A broad patch of nonpolar side chains poses a problem of fit: a binder must cover it closely enough to exclude water while accommodating the charges at its rim. The site studied here, on a PD-(D/E)XK nuclease domain-containing protein from Prevotellaceae, spread such a patch across helices and strands. The starting design was a 66-residue minibinder with two helices.

Target sequence: MLSESDSAMEALQVYLSGFPYDIHHNSEAFFQAILYTIFNMLNFTIRSEARTARGRIDLLVSTKTTIFVIELKIDQSAEKALEQIDAKDYTLPFKHDGRRIFKVGVNFSTEKRTVDAWKYQEA

Starting binder sequence: NDEIEELIRELRDAIRELVRIFRENDDDDLSDDTIREIIRLLPAIIGVLILILIEILEERKDEDDQ

In silico complex, binder last:
Amino acid sequence: MLSESDSAMEALQVYLSGFPYDIHHNSEAFFQAILYTIFNMLNFTIRSEARTARGRIDLLVSTKTTIFVIELKIDQSAEKALEQIDAKDYTLPFKHDGRRIFKVGVNFSTEKRTVDAWKYQEA
Amino acid sequence: NDEIEELIRELRDAIRELVRIFRENDDDDLSDDTIREIIRLLPAIIGVLILILIEILEERKDEDDQ
């Protein structure tokens, strides 16, 4: 159990050390792609549910009973993140899933160097 | 490098806590209190991940300036 978490952290360290940093820095899409990859490495349930006909879900985390659909914004707002989840219908693929669905909007402030706001709603 | 190592330790601790919550609730519906705890942890993990990436990029930029 602890060895599984330690193995995931070792994989993350290798991934970060080999990551090509010549891609578009500081773009929202750049951070979202990296976060998606890292969370996918840490949560093996993401793969088959990560994409929709209307676009790619930025981050999906789930348990056997609950689904968390997460959207990240950079230097915007948690409210705009939630608005995008609704506008892109990111929860639609799970309409008949049966699990509870939560939307989570997150905003990272580059000036403050931290997540400065987050908000959630049950879908 | 010391800052990055500290951030990786923070990330490890947050992920371990999330894994503990998932394990303890594997077959059960999550209570509202547990859902709120997961929702607090997810933004924290995201924030630390982004900050690790920013610190790595800033460290390489400083090396290139030399």

All structures and effects on binding were computed, so they represent plausible estimates rather than measurements. Every replacement was made in the binder.

## Trial 1: Leu11

With Leu11→Pro, predicted binding deteriorated sharply. Leu11, in the first helix, had rested against target Met9, whereas the variant could not be placed reliably on the target. Proline lacks a backbone amide hydrogen and probably disrupted the helix.

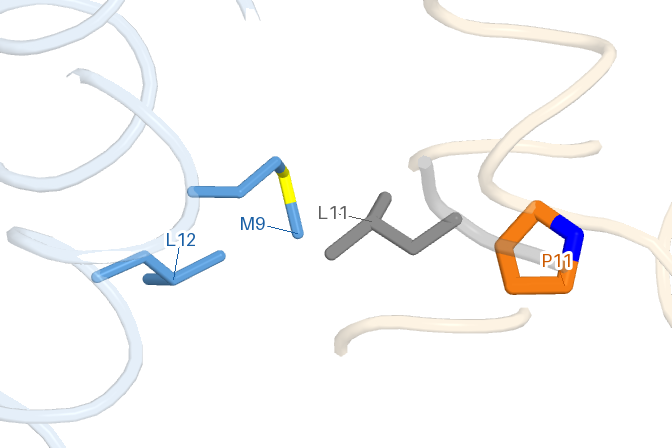
Leu11→Pro laid onto the earlier pose, with the old side chain gray, the new one orange, and target Met9 and Leu12 blue. Here and below, any dashes link polar atoms that lie close in one sampled model; the text counts only contacts that most of the models share.

## Trial 2: Ile50

The Ile50→Ala variant's modelled grip was looser than that of the starting design. From the second helix, isoleucine had reached target Phe31, Leu72 and Phe108. Alanine kept both aromatic neighbours but lost Leu72, suggesting that a methyl group underfilled the space.

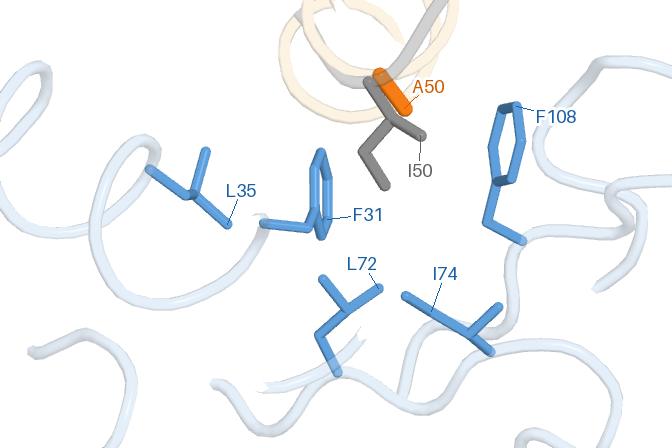
Ile50→Ala among target Phe31, Leu72 and Phe108.

## Trial 3: Arg36, Ile46, Ile50, Glu58

Modelled with the target, the variant combining Arg36→Phe, Ile46→Met, Ile50→Trp and Glu58→Trp seemed a far weaker binder than the starting design. The isoleucines had occupied nonpolar surface and Glu58 had paired with target Arg113, but no dependable pose now emerged. Crowding by tryptophan was one possibility, although no single replacement could be blamed.

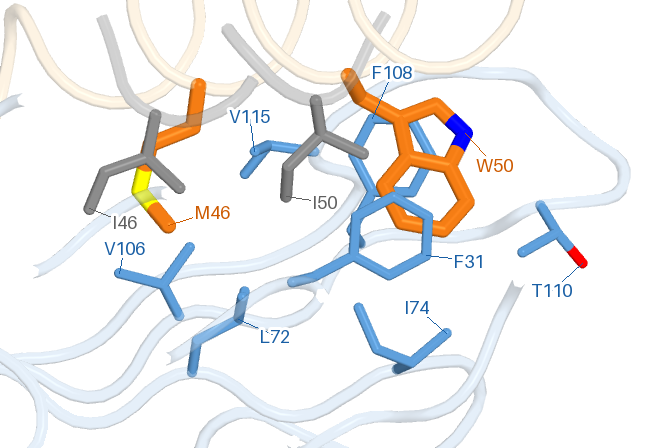
Ile50→Trp and Ile46→Met laid onto the earlier pose, near target Phe31, Leu72, Val106 and Phe108.

## Trial 4: Val19, Arg36, Leu42, Ile54

Val19→Ala, Arg36→Tyr, Leu42→Ile and Ile54→Leu were evaluated together and predicted to bind more strongly, giving the best design so far. Arg36 had only grazed target Tyr120, whereas tyrosine lay against both Trp118 and Tyr120, plausibly burying more aromatic surface. Ala19 brushed target Leu42, while Ile42 and Leu54 retained target Ile70 and Phe108, respectively, but gave up Phe68 and Phe31. The gain belonged to the set, which was carried forward whole.

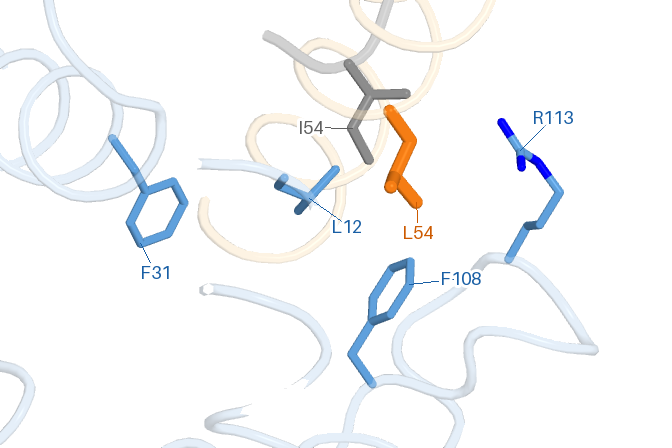
Ile54→Leu near target Phe31, Phe108 and Arg113.

## Trial 5: Asp27, Pro43, Leu51, Leu54

If tested, Asp27→Gln, Pro43→Phe, Leu51→Ile and Leu54→Tyr together were expected to fall behind the best design so far. Gln27 forfeited a salt bridge to target Lys64, and Tyr54 lost hold of target Phe108. Phe43 and Ile51 kept their predecessors' partners, though the bulky ring at 43 may have disturbed nearby packing.

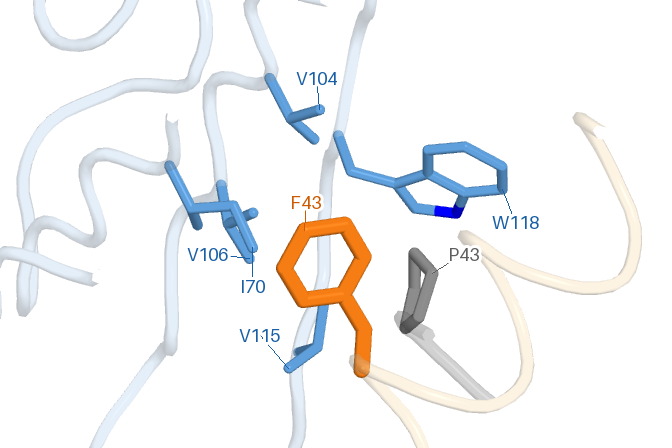
Pro43→Phe beside target Val106, Val115 and Trp118.

## Trial 6: Arg40

On this prediction, Arg40→Lys made essentially no difference to binding, and it was not kept. The pose shifted, but lysine still leaned on target Trp118, presumably because either long, positively charged side chain suited the ring.

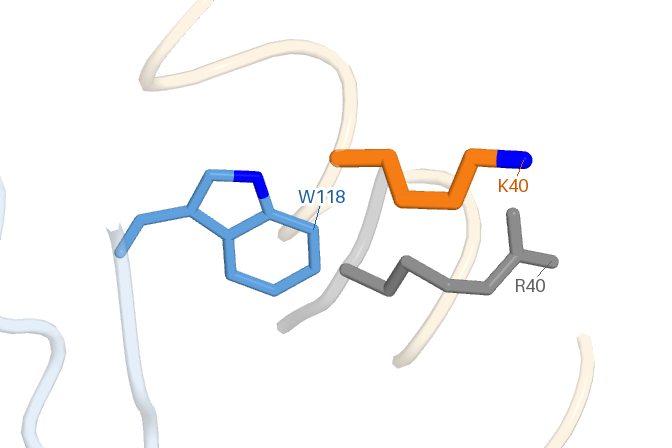
Arg40→Lys beside target Trp118.

## Trial 7: Arg60

With Arg60→Ile, computed binding persisted largely unchanged. Arginine had skimmed target Phe19 and His24, while isoleucine settled against target Tyr21. This peripheral contact brought no evident benefit, and arginine stayed.

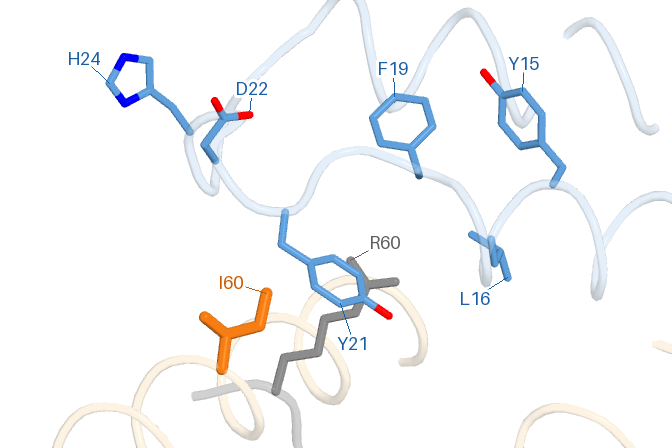
Arg60→Ile near target Phe19, Tyr21 and His24.

## Trial 8: Pro43

The Pro43→Val variant's predicted grip was tighter than before, making it the best design so far. Valine preserved the contacts with target Val106 and Trp118 and added Val115. Its compact, branched side chain probably fitted these strands more closely, and removing proline may also have steadied the second helix.

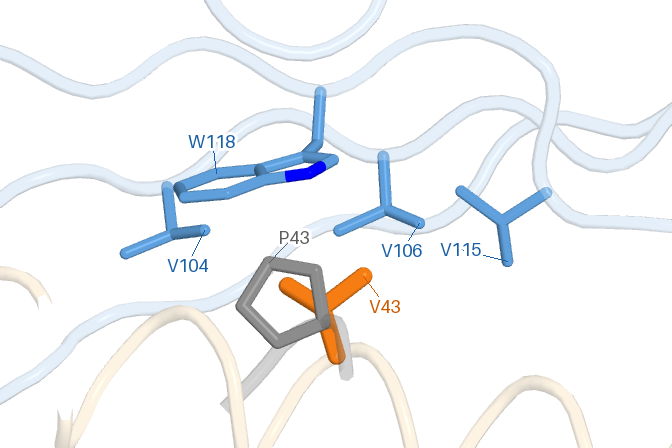
Pro43→Val among target Val104, Val106, Val115 and Trp118.

## Trial 9: Ile56

In the modelled complex, Ile56→Thr seemed no different as a binder and was set aside. Threonine, branched like isoleucine, still met target Tyr21, suggesting that this edge tolerated some polarity.

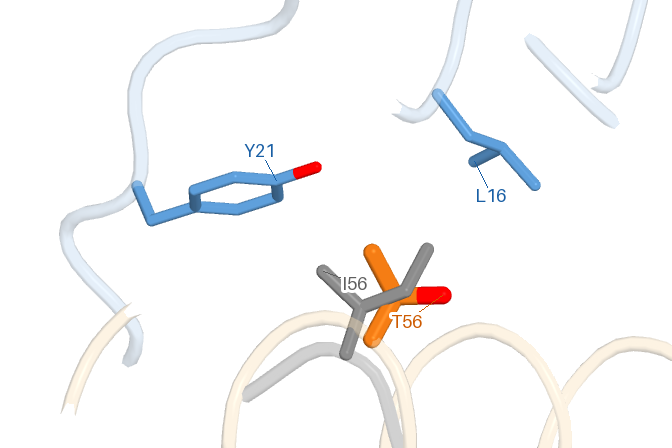
Ile56→Thr near target Leu16 and Tyr21, with the old binder laid onto the new pose.

## Trial 10: Asn1, Phe22, Leu30, Glu58

Evaluated together, Asn1→Thr, Phe22→Trp, Leu30→Lys and Glu58→Gln gave weaker predicted binding than the best design so far. Position 1 remained without a steady partner, Trp22 kept target Phe44 and Thr63, and Lys30 preserved a backbone hydrogen bond to target Arg100. Neutral Gln58 lost the salt bridge to target Arg113, a plausible but unisolated cause.

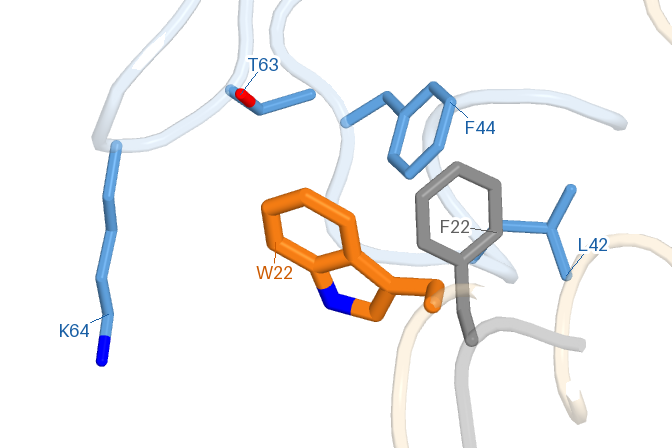
Phe22→Trp beside target Phe44 and Thr63.

## Trial 11: Arg16, Asp26, Ile52, Leu54

In a test, Arg16→Ser, Asp26→Arg, Ile52→Leu and Leu54→Phe together would be expected to finish level with the best design so far. Ser16 gained a hydrogen bond to target Ser5, Leu52 grazed target Leu16, and Phe54 reached target Thr110 as well as Phe108. Arg26, however, lost the salt bridge to target Lys64. Gains and losses may have cancelled, and the set was not adopted.

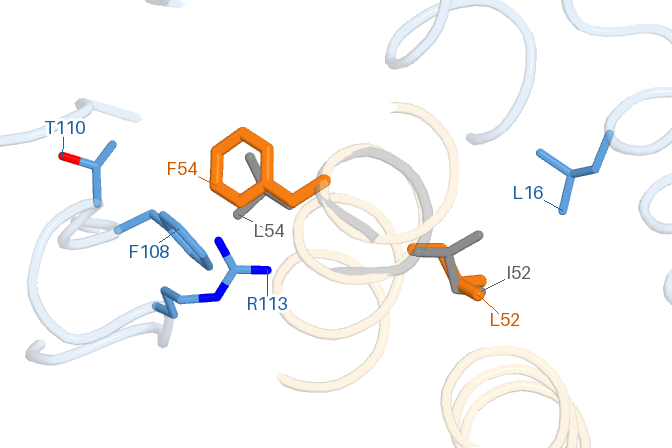
Leu54→Phe and Ile52→Leu near target Leu16, Phe108 and Thr110, with the old binder laid onto the new pose.

## Trial 12: Arg16, Leu18, Leu49, Leu51

According to the prediction, Arg16→Lys, Leu18→Val, Leu49→Thr and Leu51→Phe together weakened binding. Leu49 had spanned target Phe31, Ile34, Leu35 and Ile38, but the smaller, polar threonine held only the last two. Phe51 lost target Phe108, while contacts at binder positions 16 and 18 were unchanged. Poorer nonpolar coverage at 49 and 51 probably contributed.

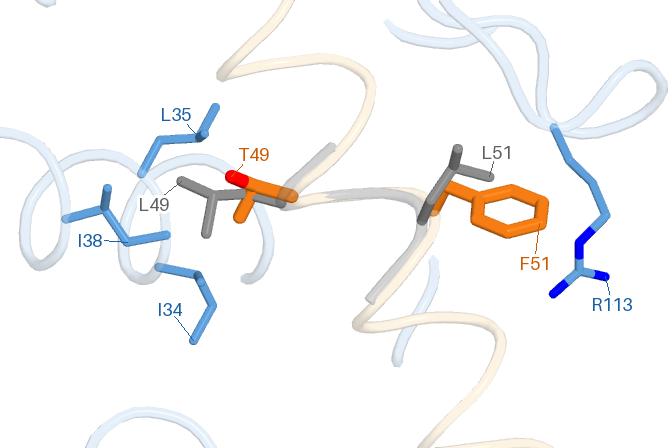
Leu49→Thr and Leu51→Phe near target Ile34, Leu35, Ile38 and Arg113, with the old binder laid onto the new pose.

## Trial 13: Ile35, Ile39, Glu58, Arg60

With Ile35→Val, Ile39→His, Glu58→Gln and Arg60→Asn, modelled binding deteriorated. Val35 lost target Thr66 and Phe68 while gaining Tyr120, and His39 placed a polar ring among largely aromatic target residues. Asn60 remained marginal. Salt bridges from binder positions 26, 32 and 58 also disappeared, so both packing and charge could have mattered.

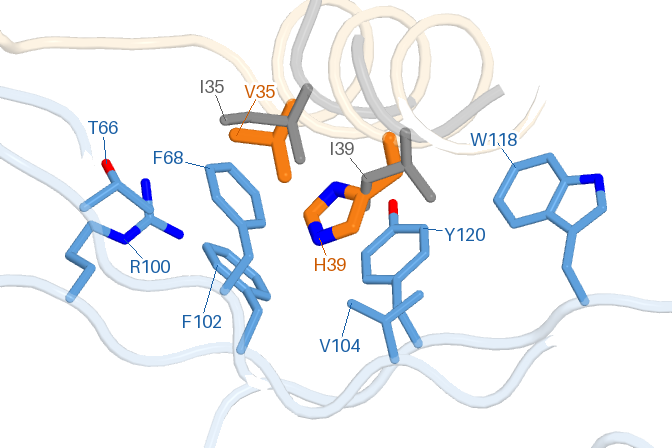
Ile39→His and Ile35→Val among target Phe68, Phe102, Trp118 and Tyr120.

## Trial 14: Ile50

The Ile50→Arg variant's computed grip was about as tight as before, and isoleucine was retained. Arginine gave up target Leu72 but kept Phe108, reached Phe31 and Ile74, and formed a salt bridge with target Glu28. Unlike alanine, it apparently supplied enough hydrocarbon to fill the space, while its charged tip found a partner.

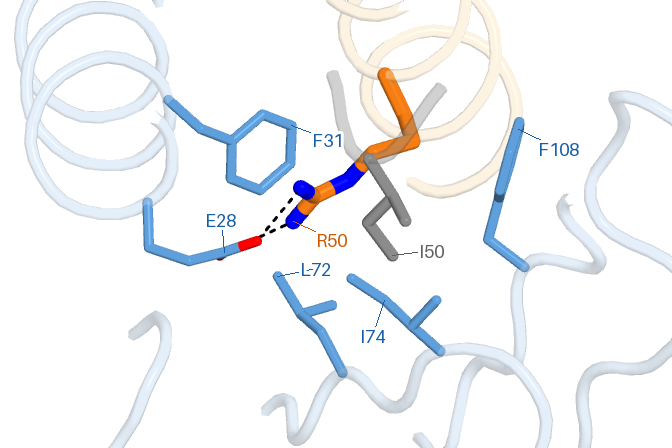
Ile50→Arg among target Glu28, Phe31, Ile74 and Phe108.

## Trial 15: Arg16, Phe22, Tyr36, Glu58

Modelled in complex, the variant bearing Arg16→Lys, Phe22→Trp, Tyr36→Ala and Glu58→Met seemed a weaker binder than the best design so far. Contacts at positions 16 and 22 did not change. Ala36 lost target Trp118 and scarcely reached Tyr120, and uncharged Met58 could not form the salt bridge with target Arg113. Either loss might have contributed.

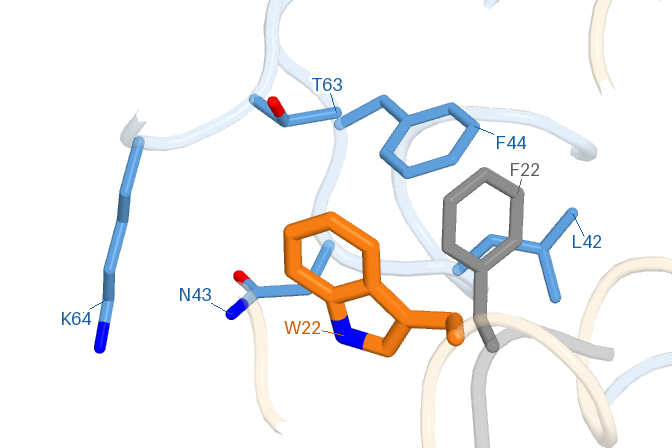
Phe22→Trp near target Leu42, Phe44 and Thr63.

## Trial 16: Leu30, Arg40, Glu59, Arg60

When Leu30→Lys, Arg40→Glu, Glu59→Ile and Arg60→Asn were evaluated, the variant was predicted to bind more weakly than the best design so far. Lys30 kept the backbone bond to target Arg100, Glu40 still met target Trp118, and positions 59 and 60 made little or no contact. Elsewhere, binder Asp26 lost its salt bridge to target Lys64, but the contacts offered no clear explanation.

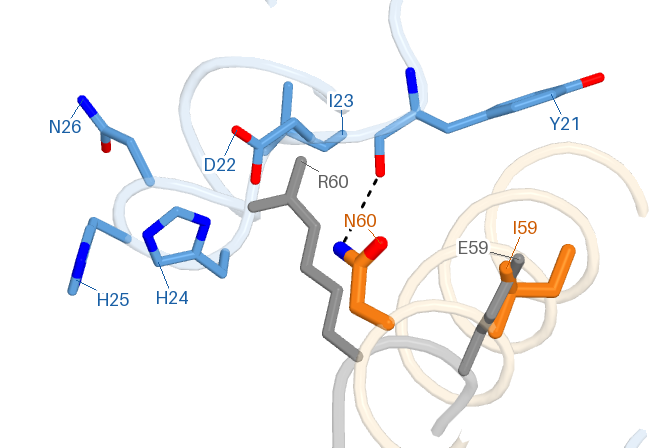
Arg60→Asn and Glu59→Ile near target Tyr21, Ile23 and His24.

## The resulting design

The best design overall came from trial 8 and carried Val19→Ala, Arg36→Tyr, Leu42→Ile, Pro43→Val and Ile54→Leu. Its predicted binding was far better than that of the starting design, and its interface was modelled with confidence.

Final binder sequence: NDEIEELIRELRDAIRELARIFRENDDDDLSDDTIYEIIRLIVAIIGVLILILLEILEERKDEDDQ

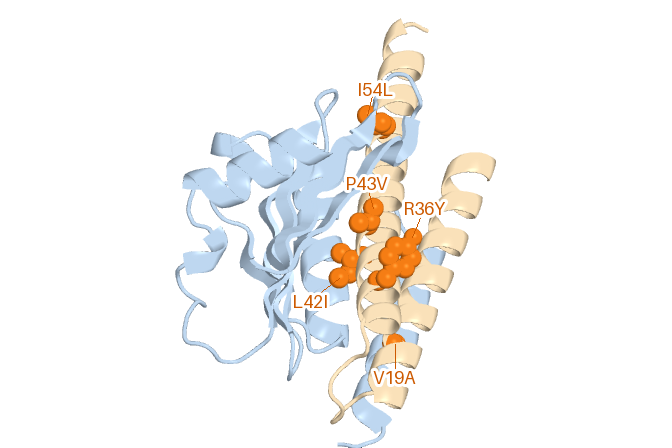
The final complex, with the target pale blue, the binder pale orange, and side chains that differ from the start as orange spheres.

The predictions favored a binder whose second helix presented a continuous nonpolar face. Binder Ile35, Ile38, Ile39, Ile42, Val43, Ile46, Ile50, Leu51 and Leu54 covered the target's strands, while Ile45, Leu49 and Leu53 met its helices, supported by Leu11, Ile15, Leu18 and Phe22 from the binder's first helix. The clearest preferences were for valine over proline at 43 and for a side chain with reach, isoleucine or arginine, at 50. Combined replacements suggested, less securely, an aromatic residue at 36, large aliphatic residues at 35, 39 and 49, and acidic partners for target Lys64, Arg100 and Arg113, especially binder Glu58. Positions 40, 56 and 60 tolerated the replacements tried singly. The predictions argued against proline at 11 and alanine at 50 and, more tentatively, against crowding the central face with large rings or introducing unpaired polar groups there.